# Antibody Fv design against plasmid stabilization system protein ParE

The target was ParE from unclassified Parabacteroides (possibly one domain; its residues carry no prefix): MARRIVWTQNANLTLKDTLLYFRKRNGNNKYSRQLYDKFNEILLLVAQSPTIGGQTEIDNVRYIIPHPDYMIFYQYDTRKITVLTLWDCRQDPNRLKTKNS

Starting Fv, with heavy (H:) and light (L:) chains each numbered sequentially: VH: DVQLQESGPSLVKPSQTLSLTCSVTGDSISRGIWSWIRKFPGNRLEYMGYVFPFGIEYYNPSLKSRISITRDTSKNQYYLDLNSVTTEDTATYYCANLSRDYWGQGTLVTVSA VL: DIVLTQSPATLSVTPGNSVSLSCRASQSVFKFLHWYQQKSHESPRLLIKYADELESGIPSRFRGRGRGTRFRLSINSVETEDFGMYFCQQTLLQPRTFGGGTKLEIK

Co-folded model of the target and the binder:
Amino acid sequence: MARRIVWTQNANLTLKDTLLYFRKRNGNNKYSRQLYDKFNEILLLVAQSPTIGGQTEIDNVRYIIPHPDYMIFYQYDTRKITVLTLWDCRQDPNRLKTKNS
Amino acid sequence: DVQLQESGPSLVKPSQTLSLTCSVTGDSISRGIWSWIRKFPGNRLEYMGYVFPFGIEYYNPSLKSRISITRDTSKNQYYLDLNSVTTEDTATYYCANLSRDYWGQGTLVTVSA
Amino acid sequence: DIVLTQSPATLSVTPGNSVSLSCRASQSVFKFLHWYQQKSHESPRLLIKYADELESGIPSRFRGRGRGTRFRLSINSVETEDFGMYFCQQTLLQPRTFGGGTKLEIK
Repeated sequence: MARRIVWTQNANLTLKDTLLYFRKRNGNNKYSRQLYDKFNEILLLVAQSPTIGGQTEIDNVRYIIPHPDYMIFYQYDTRKITVLTLWDCRQDPNRLKTKNS
Repeated sequence: DVQLQESGPSLVKPSQTLSLTCSVTGDSISRGIWSWIRKFPGNRLEYMGYVFPFGIEYYNPSLKSRISITRDTSKNQYYLDLNSVTTEDTATYYCANLSRDYWGQGTLVTVSA
Repeated sequence: DIVLTQSPATLSVTPGNSVSLSCRASQSVFKFLHWYQQKSHESPRLLIKYADELESGIPSRFRGRGRGTRFRLSINSVETEDFGMYFCQQTLLQPRTFGGGTKLEIK
């Protein structure tokens, strides 16, 4: 039985902002849809097999790289995958540290 | 323009540590995902590992904890250390950025007694 | 690890003819498969990402297709600059893996 995929409020806002940015920049939804499809496809796999993601220093927190510019950090338990952060790898990493909790 | 350049010894003796430097110009290594890849004789390519923003590292399990990838953001360089090398570690070593198609030109390292 | 098997190992072609290179994955990688070209004494160059997305600056004679476990790279009307090695790469699971390569050479 596949786990539920749950996005935190902050991760969901980041996803929305990312997709809206590309929609506005491009004047259409084509790239935003492709990007979301890449995120969704790998997250559905993670829901079945959460250990396919890379390890972090925090137990039960893992990451995937669904696109060369993006990391997704997630937690998992027996019932769900919780998407903690969608991170644009082109950003200053110090900003990630100031966003924790 | 982003450029990556590998540097280090071209000959290493078995049981020693192979140490390479990737010097990056035109972009900051504090952003993006930076990797080491090697190409063996016979054209087999292998991802060795990555260093991520915020200090996360990934290493290929095939390297059995012999590998370390570190960086110095003040010098805009990142490094490969591969311990206890054997002749099977003879390869051309590339540094590369994961997000973009940026590769160094490669450096051949021969492991020979 | 996901094993990628490329065939044929060597493909001889006269310039102007078209070719198709094969990559088979040991398990589904969905569309997380990419194609690289490597010429002698050069670094690899990305051609196709996510099975069928042409990389910017790559000629339209290159075309990728596939999903799951079977993928192909087509080159319409091969030019002399196209000779070299071609590698497929999967990025779904760590470690990221490459196929064994196909050498495209002049007939």

All structures and binding effects here were model predictions, and experiments might show something different.

## 1. L:Q94→Y

Once L:Q94→Y was made in CDR-L3, the predicted interaction was about the same as for the parent sequence, the best design so far. Like the glutamine, the tyrosine only grazed I65, so its ring found little to pack against. Some heavy-chain contacts were rearranged without net benefit, and the replacement was not kept.

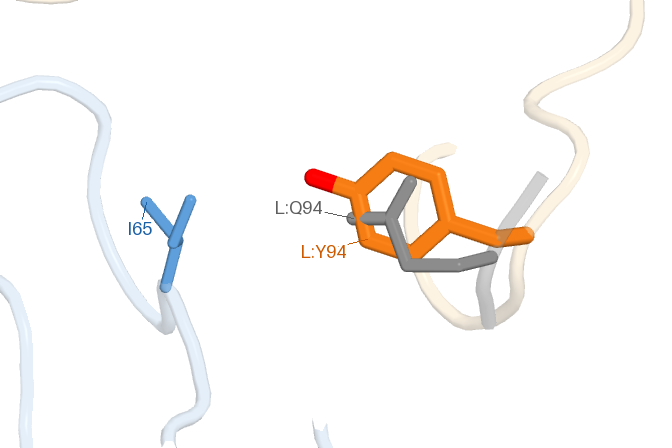
L:Q94→Y near I65, with the old side chain gray, the new one orange and target residues blue. Only one of the repeated predictions is pictured each time, with dashes for its possible hydrogen bonds; the text counts only contacts that most of the models share.

## 2. H:S30→V

Judged against the parent sequence, H:S30→V in CDR-H1 conferred little change in predicted binding. Valine packed against P93, which serine had hardly reached, while H:F54 lost contact with F73. The small nonpolar gain may have been offset by that loss. Serine stayed.

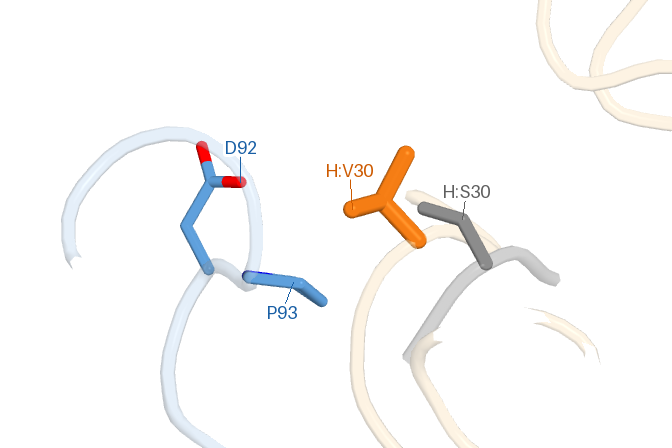
H:S30→V beside D92 and P93.

## 3. H:F54→R and H:I56→T

The CDR-H2 pair H:F54→R and H:I56→T appeared to compromise predicted binding severely. H:F54 had lain against M71, F73, W87, P93 and L96, and H:I56 against F73. The mutant could not be placed reliably on the target and was dropped. Charged and polar side chains plausibly suited this hydrophobic patch poorly, though their separate effects were unknown.

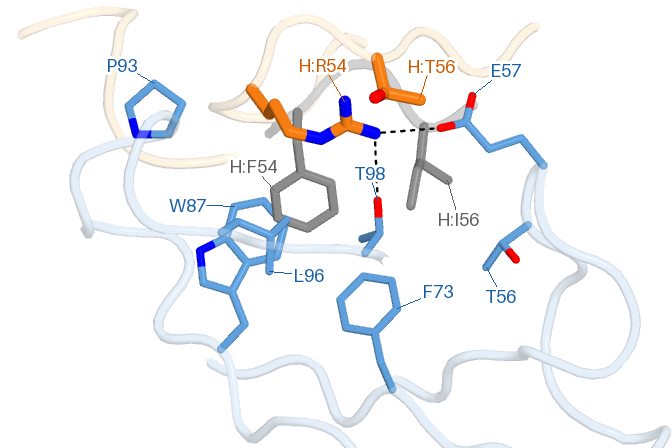
H:F54→R and H:I56→T with nearby residues including F73, W87, P93 and L96.

## 4. H:L98→Y

With H:L98→Y in CDR-H3, the modelled interaction was essentially preserved. Leucine had only brushed I65 and P68, whereas tyrosine packed on I65, and H:R100 gained a salt bridge to D69. The contacts did not explain why these additions brought no benefit. The parent sequence was retained.

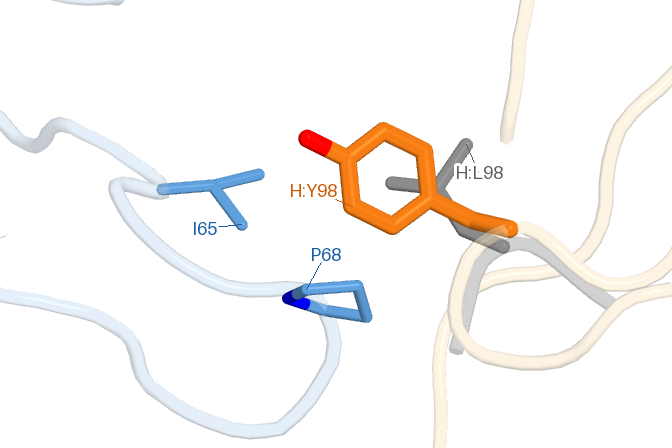
H:L98→Y next to I65 and P68.

## 5. L:Y50→N and L:L92→A

Relative to the parent sequence, L:Y50→N in CDR-L2 together with L:L92→A in CDR-L3 conferred greatly diminished predicted binding. The tyrosine had packed on K38 and hydrogen-bonded to the P66 backbone, while the leucine had covered helix residues I42 and L45. No dependable binding geometry emerged. Both replacements shortened contacting side chains, so either could have been responsible, and neither was kept.

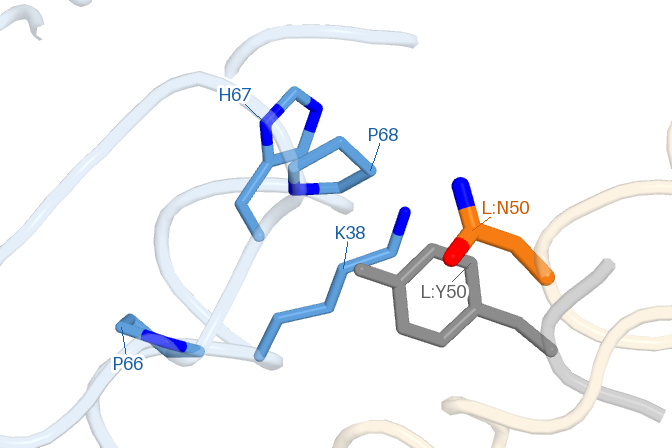
L:Y50→N with K38, P66, H67 and P68.

## 6. L:L92→S

On its own, L:L92→S appeared to weaken computed binding sharply, and it was discarded. The mutant's position on the target was uncertain, but a small, polar serine probably could not replace leucine's packing on I42 and L45. This suggested that shortening L:L92 could also have contributed to the loss in mutant 5.

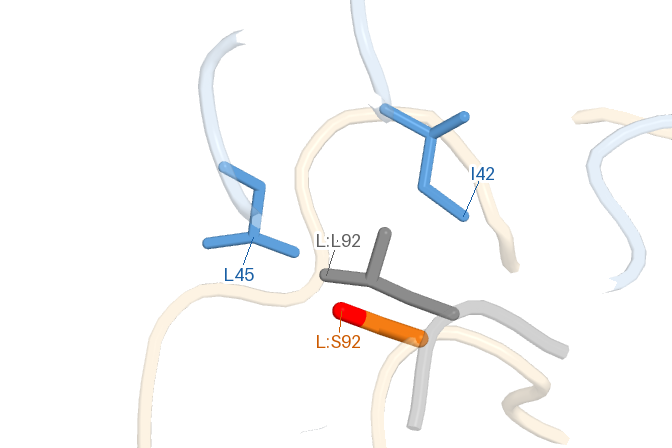
L:L92→S facing I42 and L45.

## 7. H:Y50→F

Once H:Y50→F was made in CDR-H2, the predicted interaction was strengthened. Tyrosine had made no persistent target contact, but phenylalanine packed on Y63 and I65. Nearby, H:F52 traded Y63 for C89, and H:F54 lost F73. Removing the hydroxyl may have let the ring settle against this largely nonpolar surface without burying a polar group. This mutant became the parent sequence.

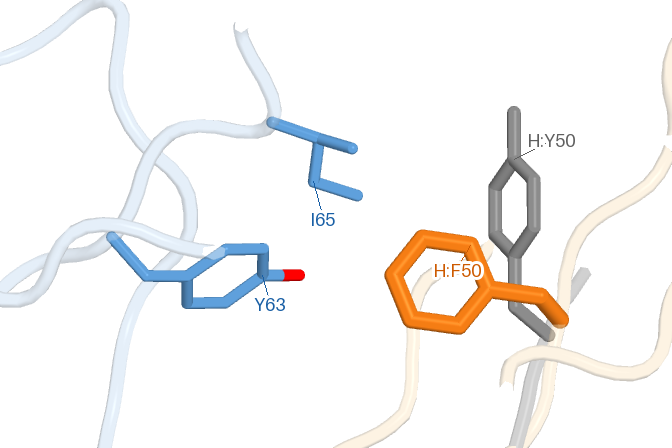
H:Y50→F alongside Y63 and I65.

## 8. H:F54→G

Compared with the new parent sequence, H:F54→G conferred diminished predicted binding. The ring had packed on W87, P93 and L96, and glycine held no lasting contact. H:F50 picked up M71, apparently too little to make up for the lost hydrophobic burial. Phenylalanine was retained.

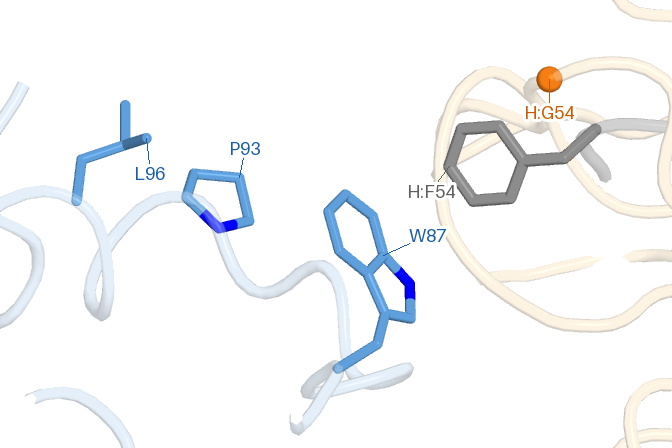
H:F54→G near W87, P93 and L96.

## 9. L:L92→F

L:L92→F appeared to be very damaging to predicted binding and was rejected. No reliable complex was obtained, so the ring's contacts were unknown. Phenylalanine preserved hydrophobicity yet fared badly, as serine had, which suggested that the site at I42 and L45 needed leucine's size and branched shape as well.

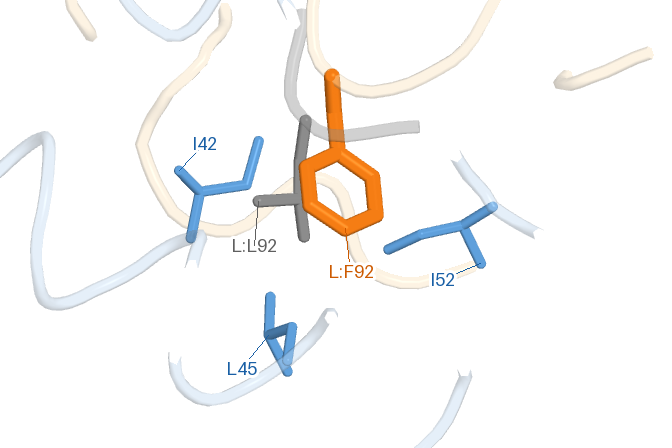
L:L92→F with I42, L45 and I52.

## 10. L:Y50→R

After L:Y50→R, the modelled interaction was badly undermined. In the parent sequence, tyrosine packed on K38, H67 and P68 and hydrogen-bonded to the P66 backbone. The arginine mutant had no trustworthy placement. Like asparagine in mutant 5, arginine lacked the aromatic ring that probably fitted here, and its charge may also have been unwelcome beside K38. Tyrosine stayed.

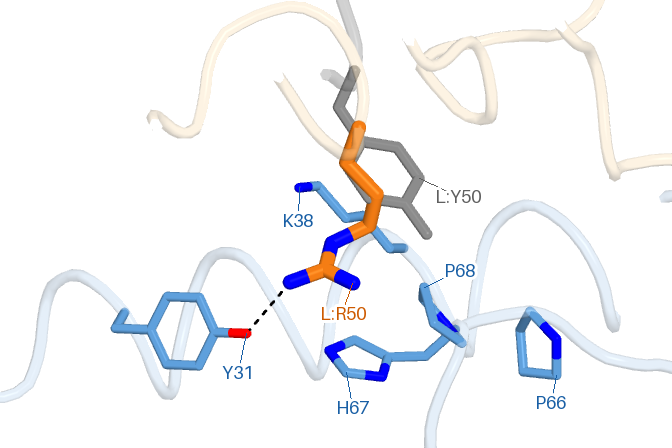
L:Y50→R among Y31, K38, P66, H67 and P68.

## 11. L:P95→N

Judged against the parent sequence, L:P95→N in CDR-L3 conferred improved predicted binding. Neither residue made steady contact with the target. Elsewhere, L:F30 gained packing on L45 and L:F32 on I42, while L:Y50 lost its hydrogen bond to the P66 backbone. The effect was presumably indirect, with release of proline's backbone constraint perhaps letting the light chain sit differently against the helix. The replacement was carried forward.

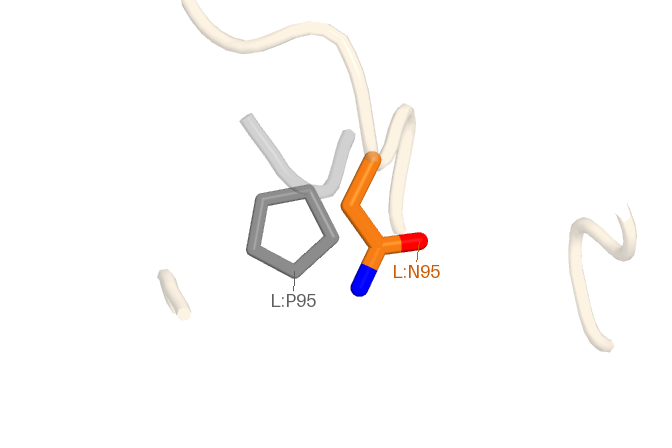
L:P95→N, with no target residue close enough to be drawn.

## 12. H:F52→W

H:F52→W in CDR-H2 appeared to compromise predicted binding. Tryptophan kept phenylalanine's contacts with M71 and C89 and also reached F73, W87 and L96, but H:F54 lost W87. The larger ring may have crowded its neighbor out of a shared patch, so touching more of the target did not mean a better fit. It was not adopted.

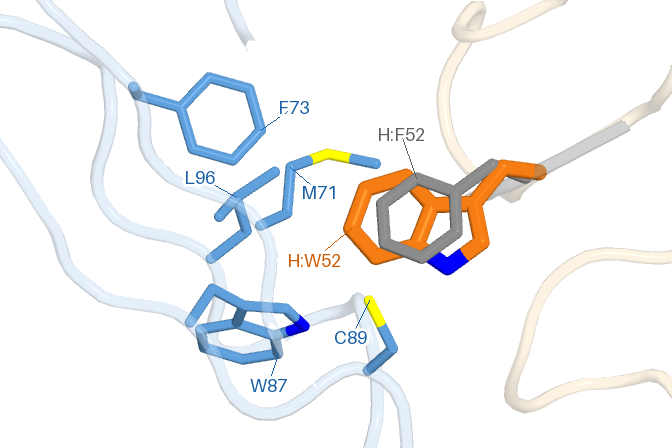
H:F52→W against M71, F73, W87, C89 and L96.

## 13. H:S99→A and L:Q94→Y

Once H:S99→A in CDR-H3 and L:Q94→Y in CDR-L3 were made together, the computed interaction was strengthened. Alanine packed on P68, as serine had. Tyrosine extended glutamine's contact with Y63 to include G53, G54 and I65, plausibly because glycines let a flat ring lie close to the backbone. L:L93 also gained a backbone-to-backbone hydrogen bond with I65, and H:R100 a salt bridge with D69.

L:Q94→Y had been neutral in mutant 1, so the gain could have come from alanine, from the combination, or from tyrosine fitting better after H:Y50→F and L:P95→N. Both replacements entered the parent sequence.

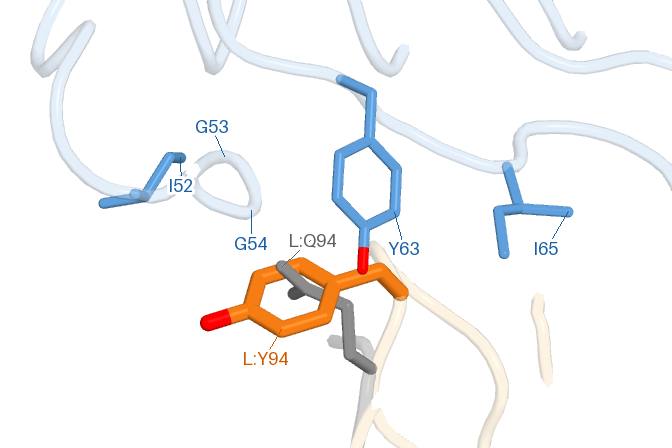
L:Q94→Y with I52, G53, G54, Y63 and I65.

## 14. H:F54→G

Against the updated parent sequence, H:F54→G conferred weaker predicted binding. Packing on W87, P93 and L96 disappeared, and a new contact between H:I33 and M71 did not compensate. As in mutant 8, the ring seemed to supply burial that its neighbors could not, and it was retained.

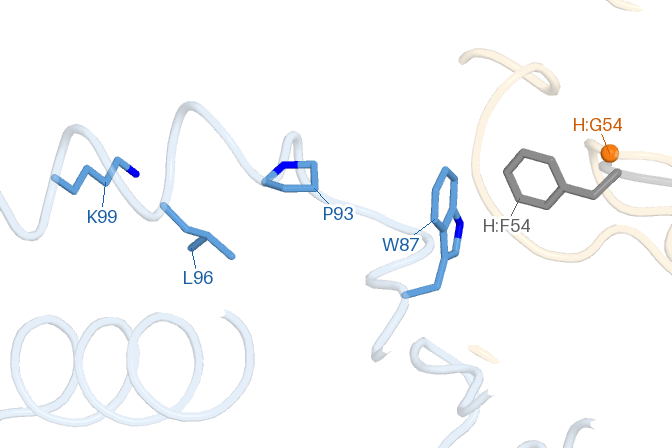
H:F54→G beside W87, P93, L96 and K99.

## 15. L:F32→R

L:F32→R in CDR-L1 appeared to boost predicted binding. Phenylalanine had packed on K38, I42 and P66. Arginine kept the packing on I42 and P66, hydrogen-bonded to the backbones of K38 and P66, and formed a salt bridge with E41. Its long aliphatic stem and charged tip probably suited this mixed surface, outweighing the loss of salt bridges from L:E53 to K38 and from framework residue L:R67 to E41. This mutant became the parent sequence.

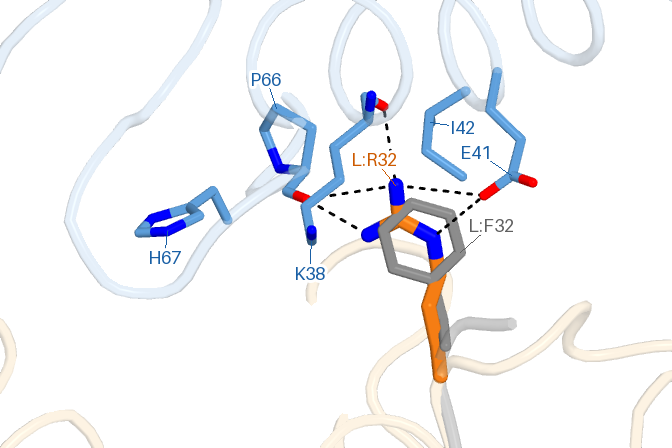
L:F32→R with K38, E41, I42, P66 and H67.

## 16. H:P53→A and H:F54→G

With H:P53→A and H:F54→G in CDR-H2, the predicted interaction was undermined. Alanine kept proline's contact with P93, but glycine gave up the ring's packing on W87 and P93 and only skimmed E57. H:I33 gained M71. The result resembled those for H:F54→G alone, making the missing ring the likely cause and leaving alanine's effect unresolved. Neither replacement was kept.

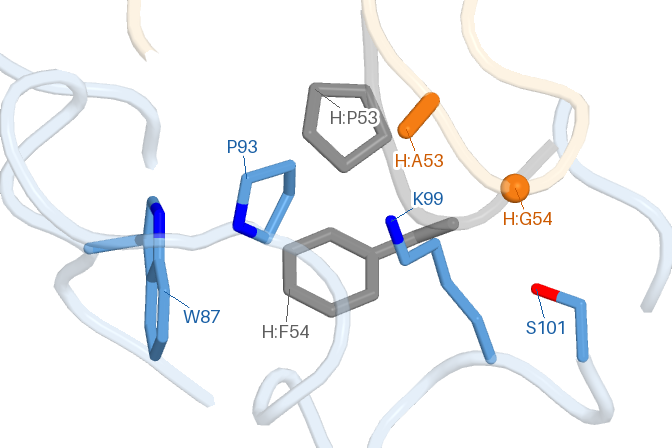
H:P53→A and H:F54→G near W87, P93, K99 and S101.

## 17. H:A99→P

Judged against the parent sequence, H:A99→P conferred diminished modelled binding. Both residues packed on P68, so the contacts did not account for the loss. Proline may have restricted the short CDR-H3 loop unfavorably. Alanine stayed.

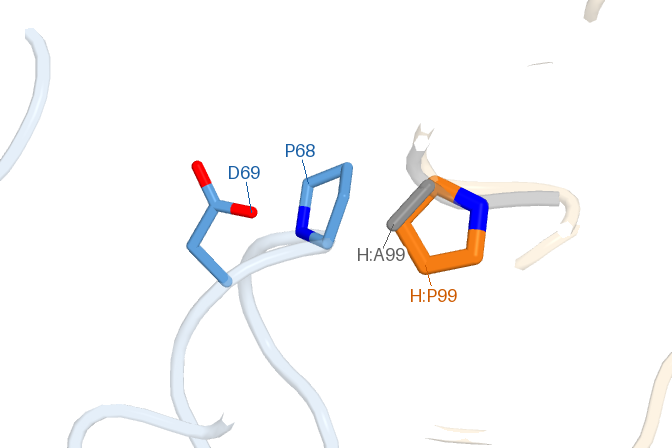
H:A99→P next to P68 and D69.

## 18. L:F30→L and L:Y94→L

L:F30→L in CDR-L1 combined with L:Y94→L in CDR-L3 appeared to be about neutral for predicted binding. L:L30 kept E41 but lost L45, and L:L94 kept Y63 and I65 but lost G53 and G54. H:I56 also lost M71, and L:L93 its backbone hydrogen bond with I65. The remaining nonpolar packing may have sufficed, which cautioned against crediting the tyrosine ring for mutant 13. The parent sequence was unchanged.

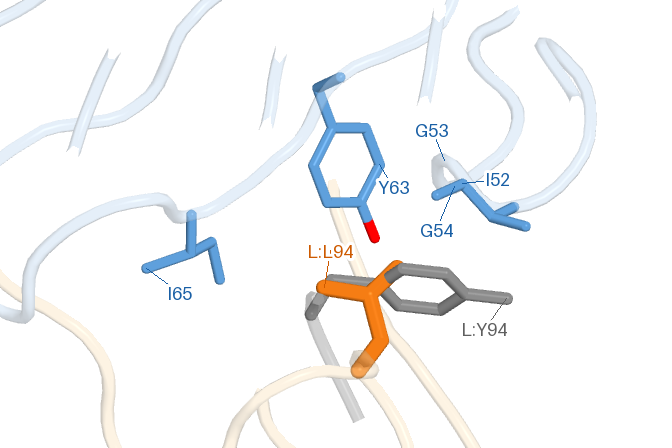
L:Y94→L with I52, G53, G54, Y63 and I65.

## Best design

Mutant 15 was the best overall, carrying H:Y50→F, H:S99→A, L:F32→R, L:Q94→Y and L:P95→N. It had a confidently modelled interface and was predicted to bind far better than the starting design.

Its sequence was: VH: DVQLQESGPSLVKPSQTLSLTCSVTGDSISRGIWSWIRKFPGNRLEYMGFVFPFGIEYYNPSLKSRISITRDTSKNQYYLDLNSVTTEDTATYYCANLARDYWGQGTLVTVSA VL: DIVLTQSPATLSVTPGNSVSLSCRASQSVFKRLHWYQQKSHESPRLLIKYADELESGIPSRFRGRGRGTRFRLSINSVETEDFGMYFCQQTLLYNRTFGGGTKLEIK

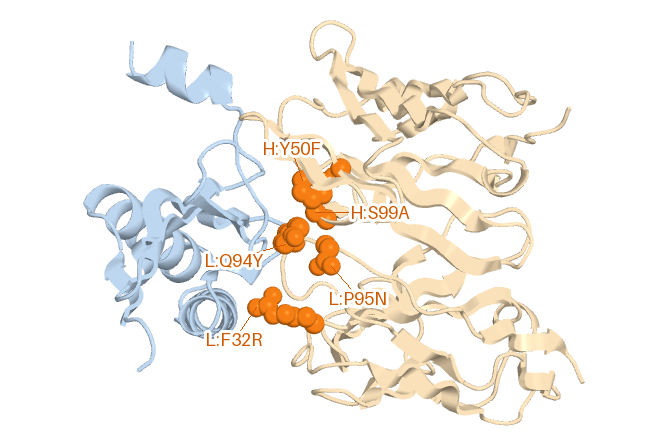
The whole final complex, with the target pale blue, the binder pale orange and side chains that differ from the start shown as orange spheres.

## What the predictions favored on ParE

On the heavy chain, the predictions favored closely fitted hydrophobic side chains: H:F50 on Y63 and I65, H:F52 on M71, W87 and C89, and H:F54 on W87 and P93, with H:I56 alongside. H:A99 sat on P68, and H:R100 paired with D69. The H:G32 backbone hydrogen bond to C89 was present in both the starting and final designs, but that position was never varied.

On the light chain, they favored leucine at L:92 against the helix at L45, tyrosine at L:50 against K38, and arginine at L:32, where it could combine packing, backbone hydrogen bonds and a salt bridge to E41. Asparagine was preferred to proline at L:95 despite making no steady contact. Aromatic rings at L:30 and L:94 could be exchanged together for leucines.

The predictions argued against removing the H:F54 ring, making H:F54 and H:I56 polar together, enlarging H:F52 to tryptophan, placing proline at H:99 or arginine at L:50, and either shrinking or enlarging L:L92. Side chains matched to the local shape and polarity were favored, while extra contacts alone did not reliably improve predicted binding.